User: The target is KtzS, a protein from Actinomycetes, or possibly one domain of it. The binder is a 65-residue minibinder.

Target: MSESSGPAASPSGGATRDGFRAMMRGFPTGVAVVTVTDLAGAPRGMTCSSVCSVTLEPPTLLVCLRTGSPTLAAILARGEFVVNLLHEHARSTAELFASGDPDRFDQVAWWSDGESSGPHLRRDAHAIADCRVLMPLPVGDHMVVFGEIVRVSTRTERRPLLYGLRRYGKWAVA

Starting binder: SEREALDELISSLKAAFKRHREAGNSAIEAWEEAIEIVRRSKVSDQNKEAKIIAFSENVEYLKRQ

Predicted starting complex, target first:
């Protein structure tokens, strides 16, 4: 069955943006915290659900980050970053790193060594990737940052944290 | 190559931040020099644009703190 409604296309601008937001609420994702050590030595990080696998050879992902983020500035200055994919019990960490709390790194366990591309959230993550920045692309008020994965670890017993419909969720077995 | 230019830029940025830290300068001063280092670098125009956008917005963020 198909329905053909009236002729007028919606004007560009506000109505299209609202429709796009509504559409994306229904597209559930995992949840990540992207981290880096800035060039002054301070840990930086922010919650990000805009993570995409790009290709396997070389292993490549992208993240989308707001251009006004101190985390993004540090990533681009350092040339590396970490993607921490959060597990289902790490909702509070997702909320903390989305809030902009300046003391966020005092409230979670994190770890770094000379080989890491920034802080690792070992207790909150089900997978952690150390990435080298390949290419940034500004798009409006965001930056698409491509990263080559140079080291990855996975805890397959940990199930992912999900986000969709403006709510955090857990993997449900059908 | 773009990789060689990027590596050189990152090395210059690290050195600049170290100099500013050792001199006791503000974070704003370090980030303003970082913008100028990017402008003079050999990375592609796309890479320059991305970094200048992000670094400039970080300077504005710090000024409002």
């Amino acid at each position: 069955m198909s329905e053909s409604s009236g002729p007028a296309a919606s004007p560009s601008g506000g109505a299209t943006r609202d429709g796009f937001r509504a559409m994306m609420r229904g597209f559930p994702t995992g949840v990540a915290v992207v981290t880096v050590t800035d060039l002054a030595g301070a840990p930086r990080g922010m919650t990000c659900s805009s993570v995409c696998s790009v290709t396997l050879e070389p292993p490549t992902l992208l993240v989308c980050l707001r251009t006004g983020s101190p985390t993004l500035a540090a990533i681009l200055a350092r040339g590396e970053f970490v993607v921490n994919l959060l597990h289902e019990h790490a909702r509070s960490t997702a909320e903390l790193f989305a809030s902009g709390d300046p003391d966020r790194f005092d409230q979670v366990a994190w770890w770094s060594d000379g080989e890491s591309s920034g802080p690792h959230l070992r207790r909150d993550a089900h997978a952690i990737a150390d990435c080298r920045v390949l290419m940034p692309l500004p798009v409006g008020d965001h930056m698409v940052v491509f990263g080559e994965i140079v080291r990855v670890s996975t805890r397959t017993e940990r199930r992912p944290l999900l986000y969709g419909l403006r709510r955090y969720g857990k993997w449900a077995v059908a | 190559s773009e990789r060689e230019a990027l590596d050189e830029l990152i090395s210059s940025l690290k050195a600049a931040f170290k100099r500013h830290r050792e001199a006791g300068n503000s974070a704003i001063e370090a980030w303003e020099e970082a913008i100028e280092i990017v402008r003079r670098s050999k990375v592609s125009d796309q890479n320059k644009e991305a970094k200048i956008i992000a670094f400039s917005e970080n300077v504005e963020y710090l000024k409002r703190q």

Where is the site?

Advisor: It spans the target's helix from P70 to R78, the strand from R132 to P138, nearby M143, and loops carrying L39, A40, T67 and G68. The binder meets this largely nonpolar surface mainly with helices 1 and 3. All structures and binding effects here are computed rather than measured, and may be mistaken.

User: What does I10N do in binder helix 1?

Advisor: I10 rests against target R78. The substitution is predicted to strengthen binding, and this mutant becomes the running best. N10 only grazes target A77, R78 and G79, while binder A50 and K51 lose some packing, so the contacts don't explain the gain.

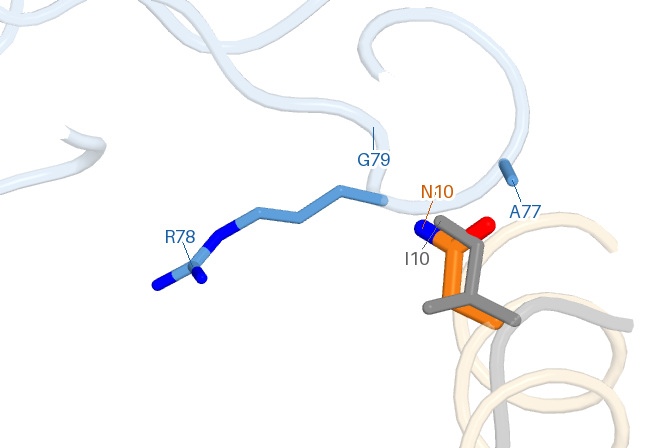
I10N beside target A77, R78 and G79, with the old side chain gray, the new one orange and target residues blue. Throughout, dashed lines are the polar contacts of just the one model drawn; the text counts only contacts that most of the models share.

User: What about adding E57N in helix 3?

Advisor: E57 lies against target T67 and G68, hydrogen-bonding to both. Binding is predicted to strengthen, so E57N joins I10N in the running best. N57 keeps the packing and bonds to the T67 backbone. A shorter, neutral amide may suit this loop better than a carboxylate.

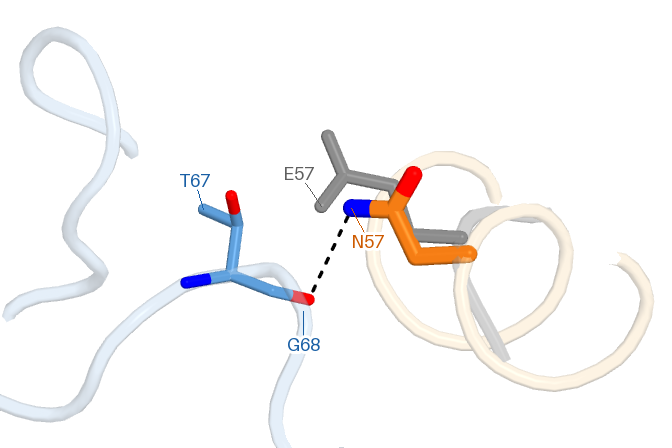
E57N with target T67 and G68.

User: And R3Q in helix 1?

Advisor: R3 leans on target R132, despite their shared positive charge, and hydrogen-bonds to the V133 backbone. The substitution is predicted to weaken binding greatly and is dropped. The mutant cannot be placed reliably on the target. Arginine's reach may be worth more than the repulsion costs.

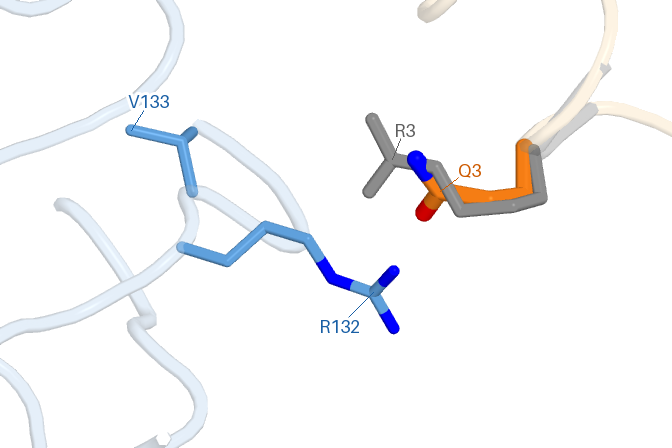
R3Q overlaid on the earlier pose, with target R132 and V133.

User: How does F55V fare in helix 3?

Advisor: F55 covers L76 and A77 on the target helix. Much weaker binding is predicted, so F55 stays. V55 makes no lasting contact, and although binder A54 picks up target A73 and L76, valine is probably too short to replace the ring.

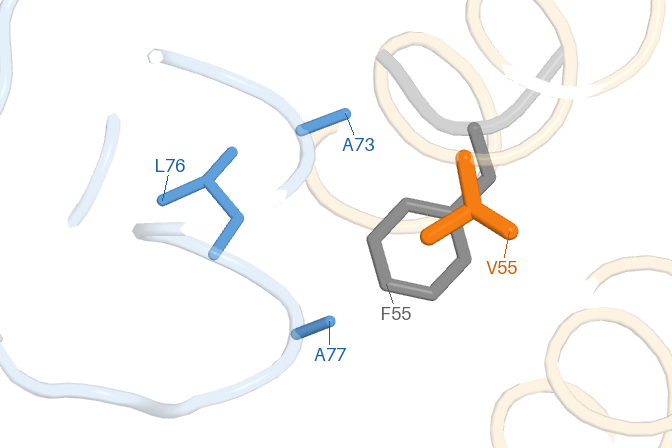
F55V with target A73, L76 and A77.

User: What about F17I in helix 1?

Advisor: F17 sits against target L39. Isoleucine is predicted to weaken binding and is not kept. I17 touches both L39 and A40, and contacts appear elsewhere too, which leaves the loss unexplained.

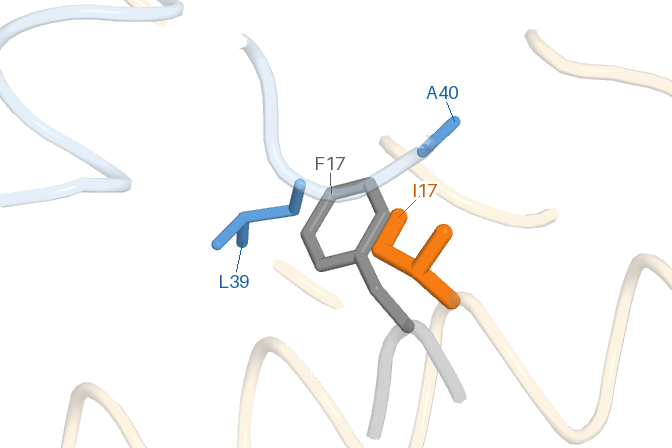
F17I with target L39 and A40.

User: What if R3Q, R40A and E49R come together?

Advisor: R3 contacts target R132 and V133, R40 in helix 2 has no regular partner on the target, and E49 in helix 3 skims target P138. The combination is predicted to weaken binding sharply and is discarded. No dependable arrangement emerges. R3Q does the same alone, so this says little about the other two.

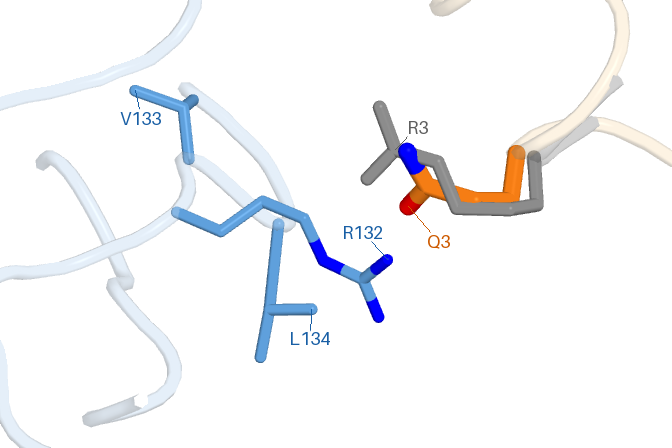
R3Q from the triple mutant, overlaid on the earlier pose, with target R132, V133 and L134.

User: And N47T in helix 3?

Advisor: N47 lies on target P136. Predicted binding is about unchanged, and the running best keeps N47. T47 meets the same proline, suggesting that either small side chain can supply this contact.

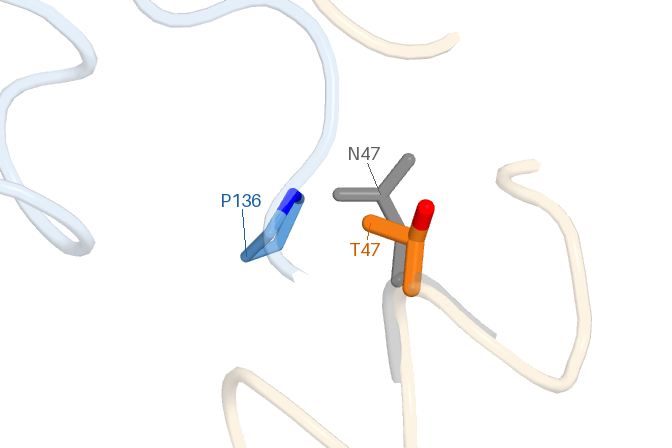
N47T with target P136.

User: How about R3Q with L13I and K51H?

Advisor: R3 engages target R132 and V133, L13 in helix 1 touches target A77, and K51 in helix 3 hydrogen-bonds to the target's L76 backbone. Together the substitutions are predicted to weaken binding, and the mutant is set aside.

Q3 bonds to the target backbone at V133 and M135 and touches L134, I13 still meets A77, and H51 rests on L76. Binder N10 gains backbone hydrogen bonds, while Q46, I53 and N57 lose contacts. The setback is smaller than with R3Q alone, so L13I, K51H or both may partly compensate.

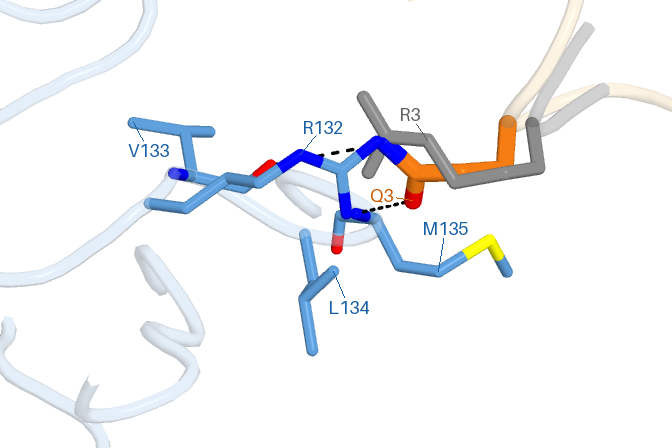
R3Q with target R132 through M135, the old binder overlaid on the new pose.

User: What does K14R do in helix 1?

Advisor: K14 only brushes target L39. Binding is predicted to stay about level, so K14 remains. R14 packs against L39, hydrogen-bonds to the target's R78 backbone and forms a salt bridge with target E80. Repulsion from R78 and the loss of binder K51's hydrogen bond may cancel those gains.

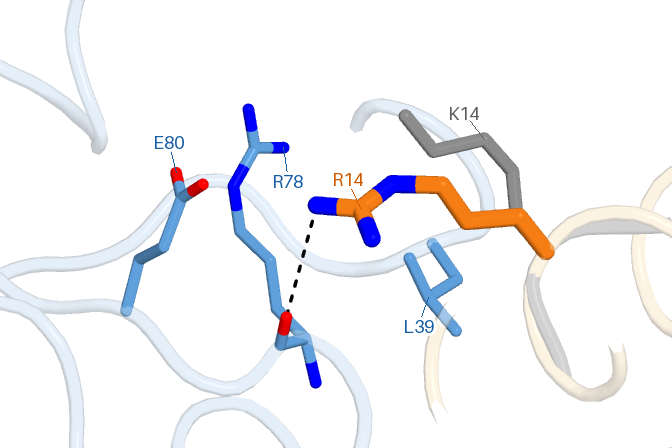
K14R with target L39, R78 and E80.

User: And K14W?

Advisor: The starting point is again lysine's light touch on target L39. Tryptophan is predicted to weaken binding severely and is rejected. The mutant has no trustworthy placement. Perhaps a bulky, rigid ring cannot fit where flexible lysine and arginine do.

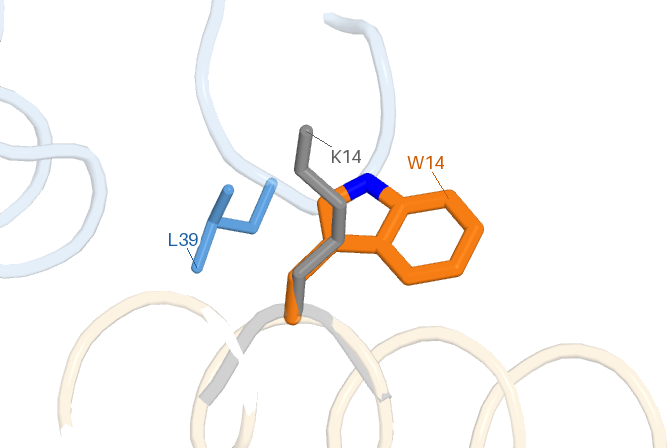
K14W overlaid on the earlier pose, with target L39.

User: What happens with R3K?

Advisor: R3 lies along target R132 and bonds to the V133 backbone. The prediction is far weaker binding, so R3 stays. K3 holds no stable contact. Positive charge alone seems insufficient, and arginine's longer side chain with its flat hydrogen-bonding tip probably matters.

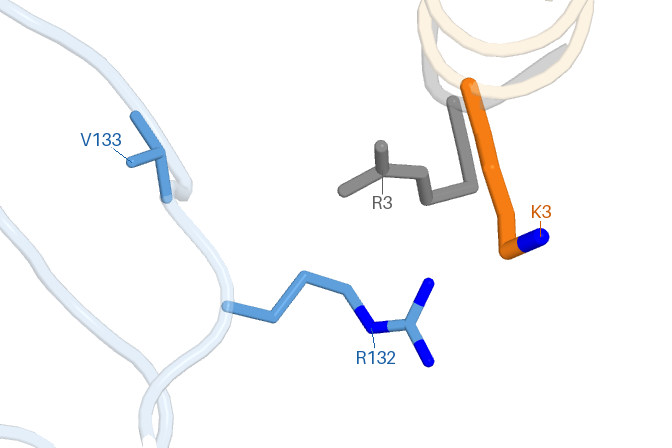
R3K with target R132 and V133.

User: And K51S?

Advisor: K51 donates a hydrogen bond to the target's L76 backbone. Serine is predicted to weaken binding greatly and is not carried forward. S51 only skims target P136 and P138, and binder Q46 and I53 lose their respective contacts with those prolines. Serine is likely too short to reach L76, which may unsettle helix 3.

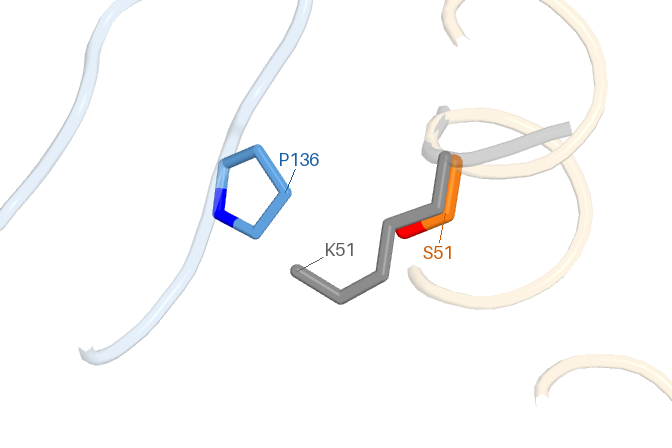
K51S with target P136, the old binder overlaid on the new pose.

User: What about E22D, Q46L and K51H together?

Advisor: E22 in helix 1 has no persistent target contact. In helix 3, Q46 and K51 hydrogen-bond to the target backbone at P136 and L76 respectively. This set is predicted to strengthen binding, and all three substitutions enter the running best.

L46 now lies against target L137 and P138, H51 rests on L76, and D22 remains unengaged. Binder N10 gains hydrogen bonds to the L76 and A77 backbone and packs against R78. Leucine plausibly suits the nonpolar strand while histidine's ring covers L76, but no mutant isolates any of these substitutions.

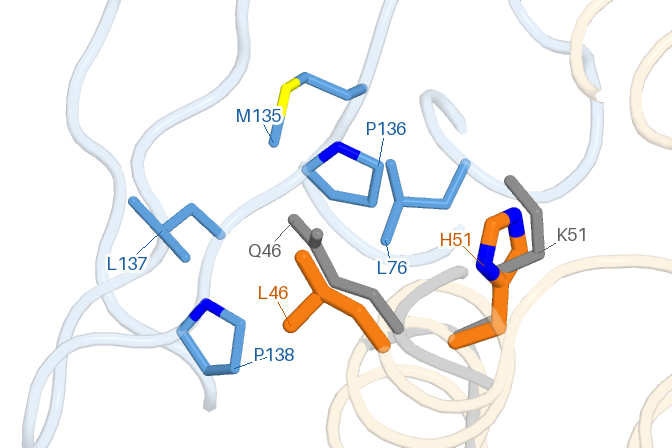
Q46L and K51H with target L76 and M135 through P138.

User: How does F55K fare on that background?

Advisor: F55 now spans target A73, L76 and A77. Lysine is predicted to weaken binding drastically, so F55 is retained. No reliable complex emerges, probably because a charged chain cannot replace a broad ring on this nonpolar patch.

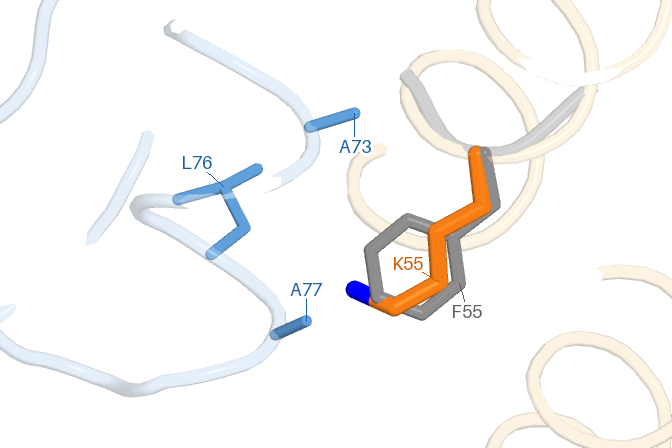
F55K overlaid on the earlier pose, with target A73, L76 and A77.

User: And Y61M in helix 3?

Advisor: Y61 sits on target P70. Weaker binding is predicted, and tyrosine stays. M61 still reaches P70, but aromatic rings often stack well on proline, which flexible methionine may not match.

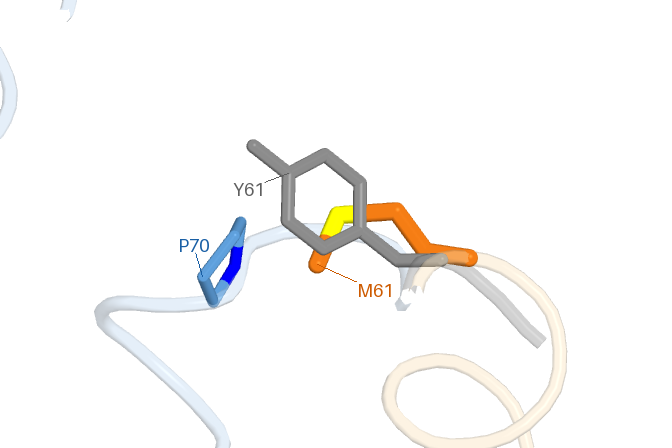
Y61M with target P70.

User: What does R21L do in helix 1?

Advisor: R21 hydrogen-bonds to the target's L39 backbone. The substitution is predicted to leave binding much the same and is not adopted. L21 leans on target A40 instead, apparently trading the hydrogen bond for packing of similar value.

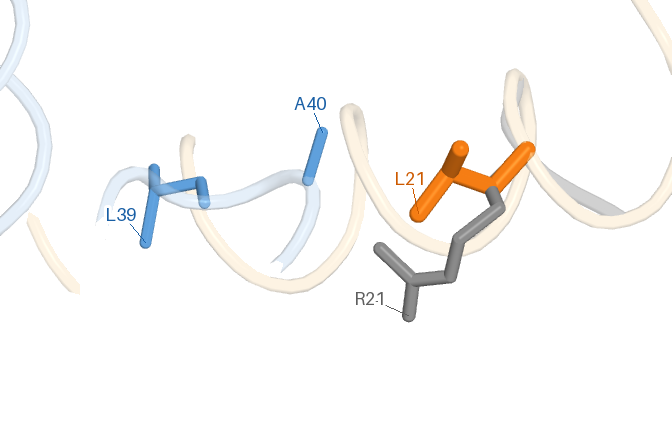
R21L with target L39 and A40.

User: And L13M?

Advisor: L13 touches target A77. Predicted binding hardly moves, so leucine stays. M13 meets the same alanine, suggesting that either nonpolar chain covers it adequately.

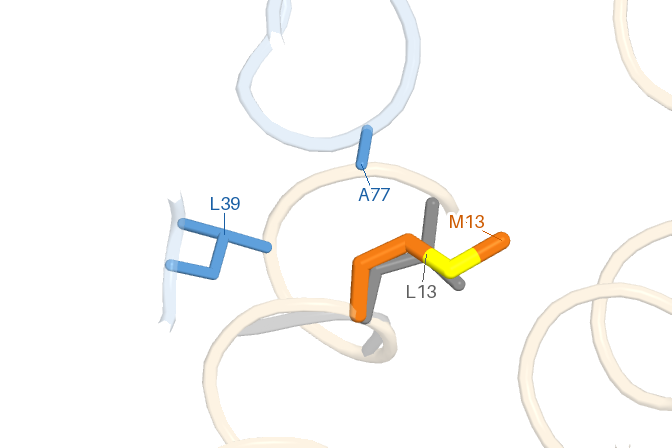
L13M with target L39 and A77.

User: Which design is best overall?

Advisor: The one carrying I10N, E22D, Q46L, K51H and E57N. It is predicted to bind far more strongly than the start, with a confidently modelled interface.

Final binder: SEREALDELNSSLKAAFKRHRDAGNSAIEAWEEAIEIVRRSKVSDLNKEAHIIAFSNNVEYLKRQ

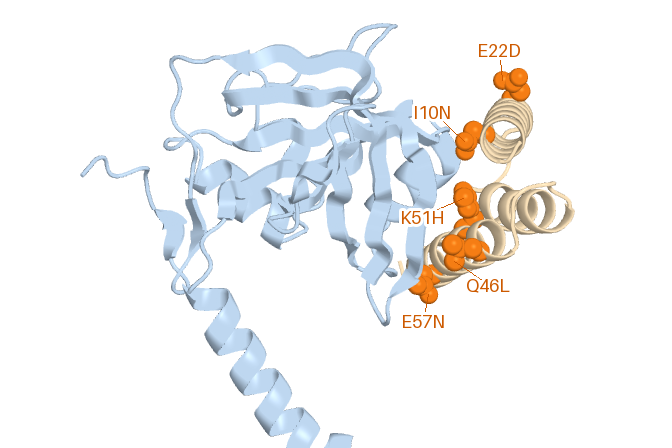
The whole final complex, with the target pale blue, the binder pale orange and side chains that differ from the start as orange spheres.

User: What does this target want from a binder?

Advisor: The predictions favor aromatic rings on its nonpolar patches: binder F55 over target A73, L76 and A77 above all, then F17 on L39 and Y61 on P70. They also favor polar side chains that reach the target's backbone, with binder R3 at V133, N10 at L76 and A77, and N57 at T67. Binder L46 on target L137 and P138 and H51 on L76 are favored as part of a combination.

There is latitude for methionine at binder position 13, arginine at 14, leucine at 21 and threonine at 47. The predictions argue against glutamine or lysine at 3, tryptophan at 14, a side chain as short as serine at 51, a small or charged one at 55, and giving up the rings at 17 and 61.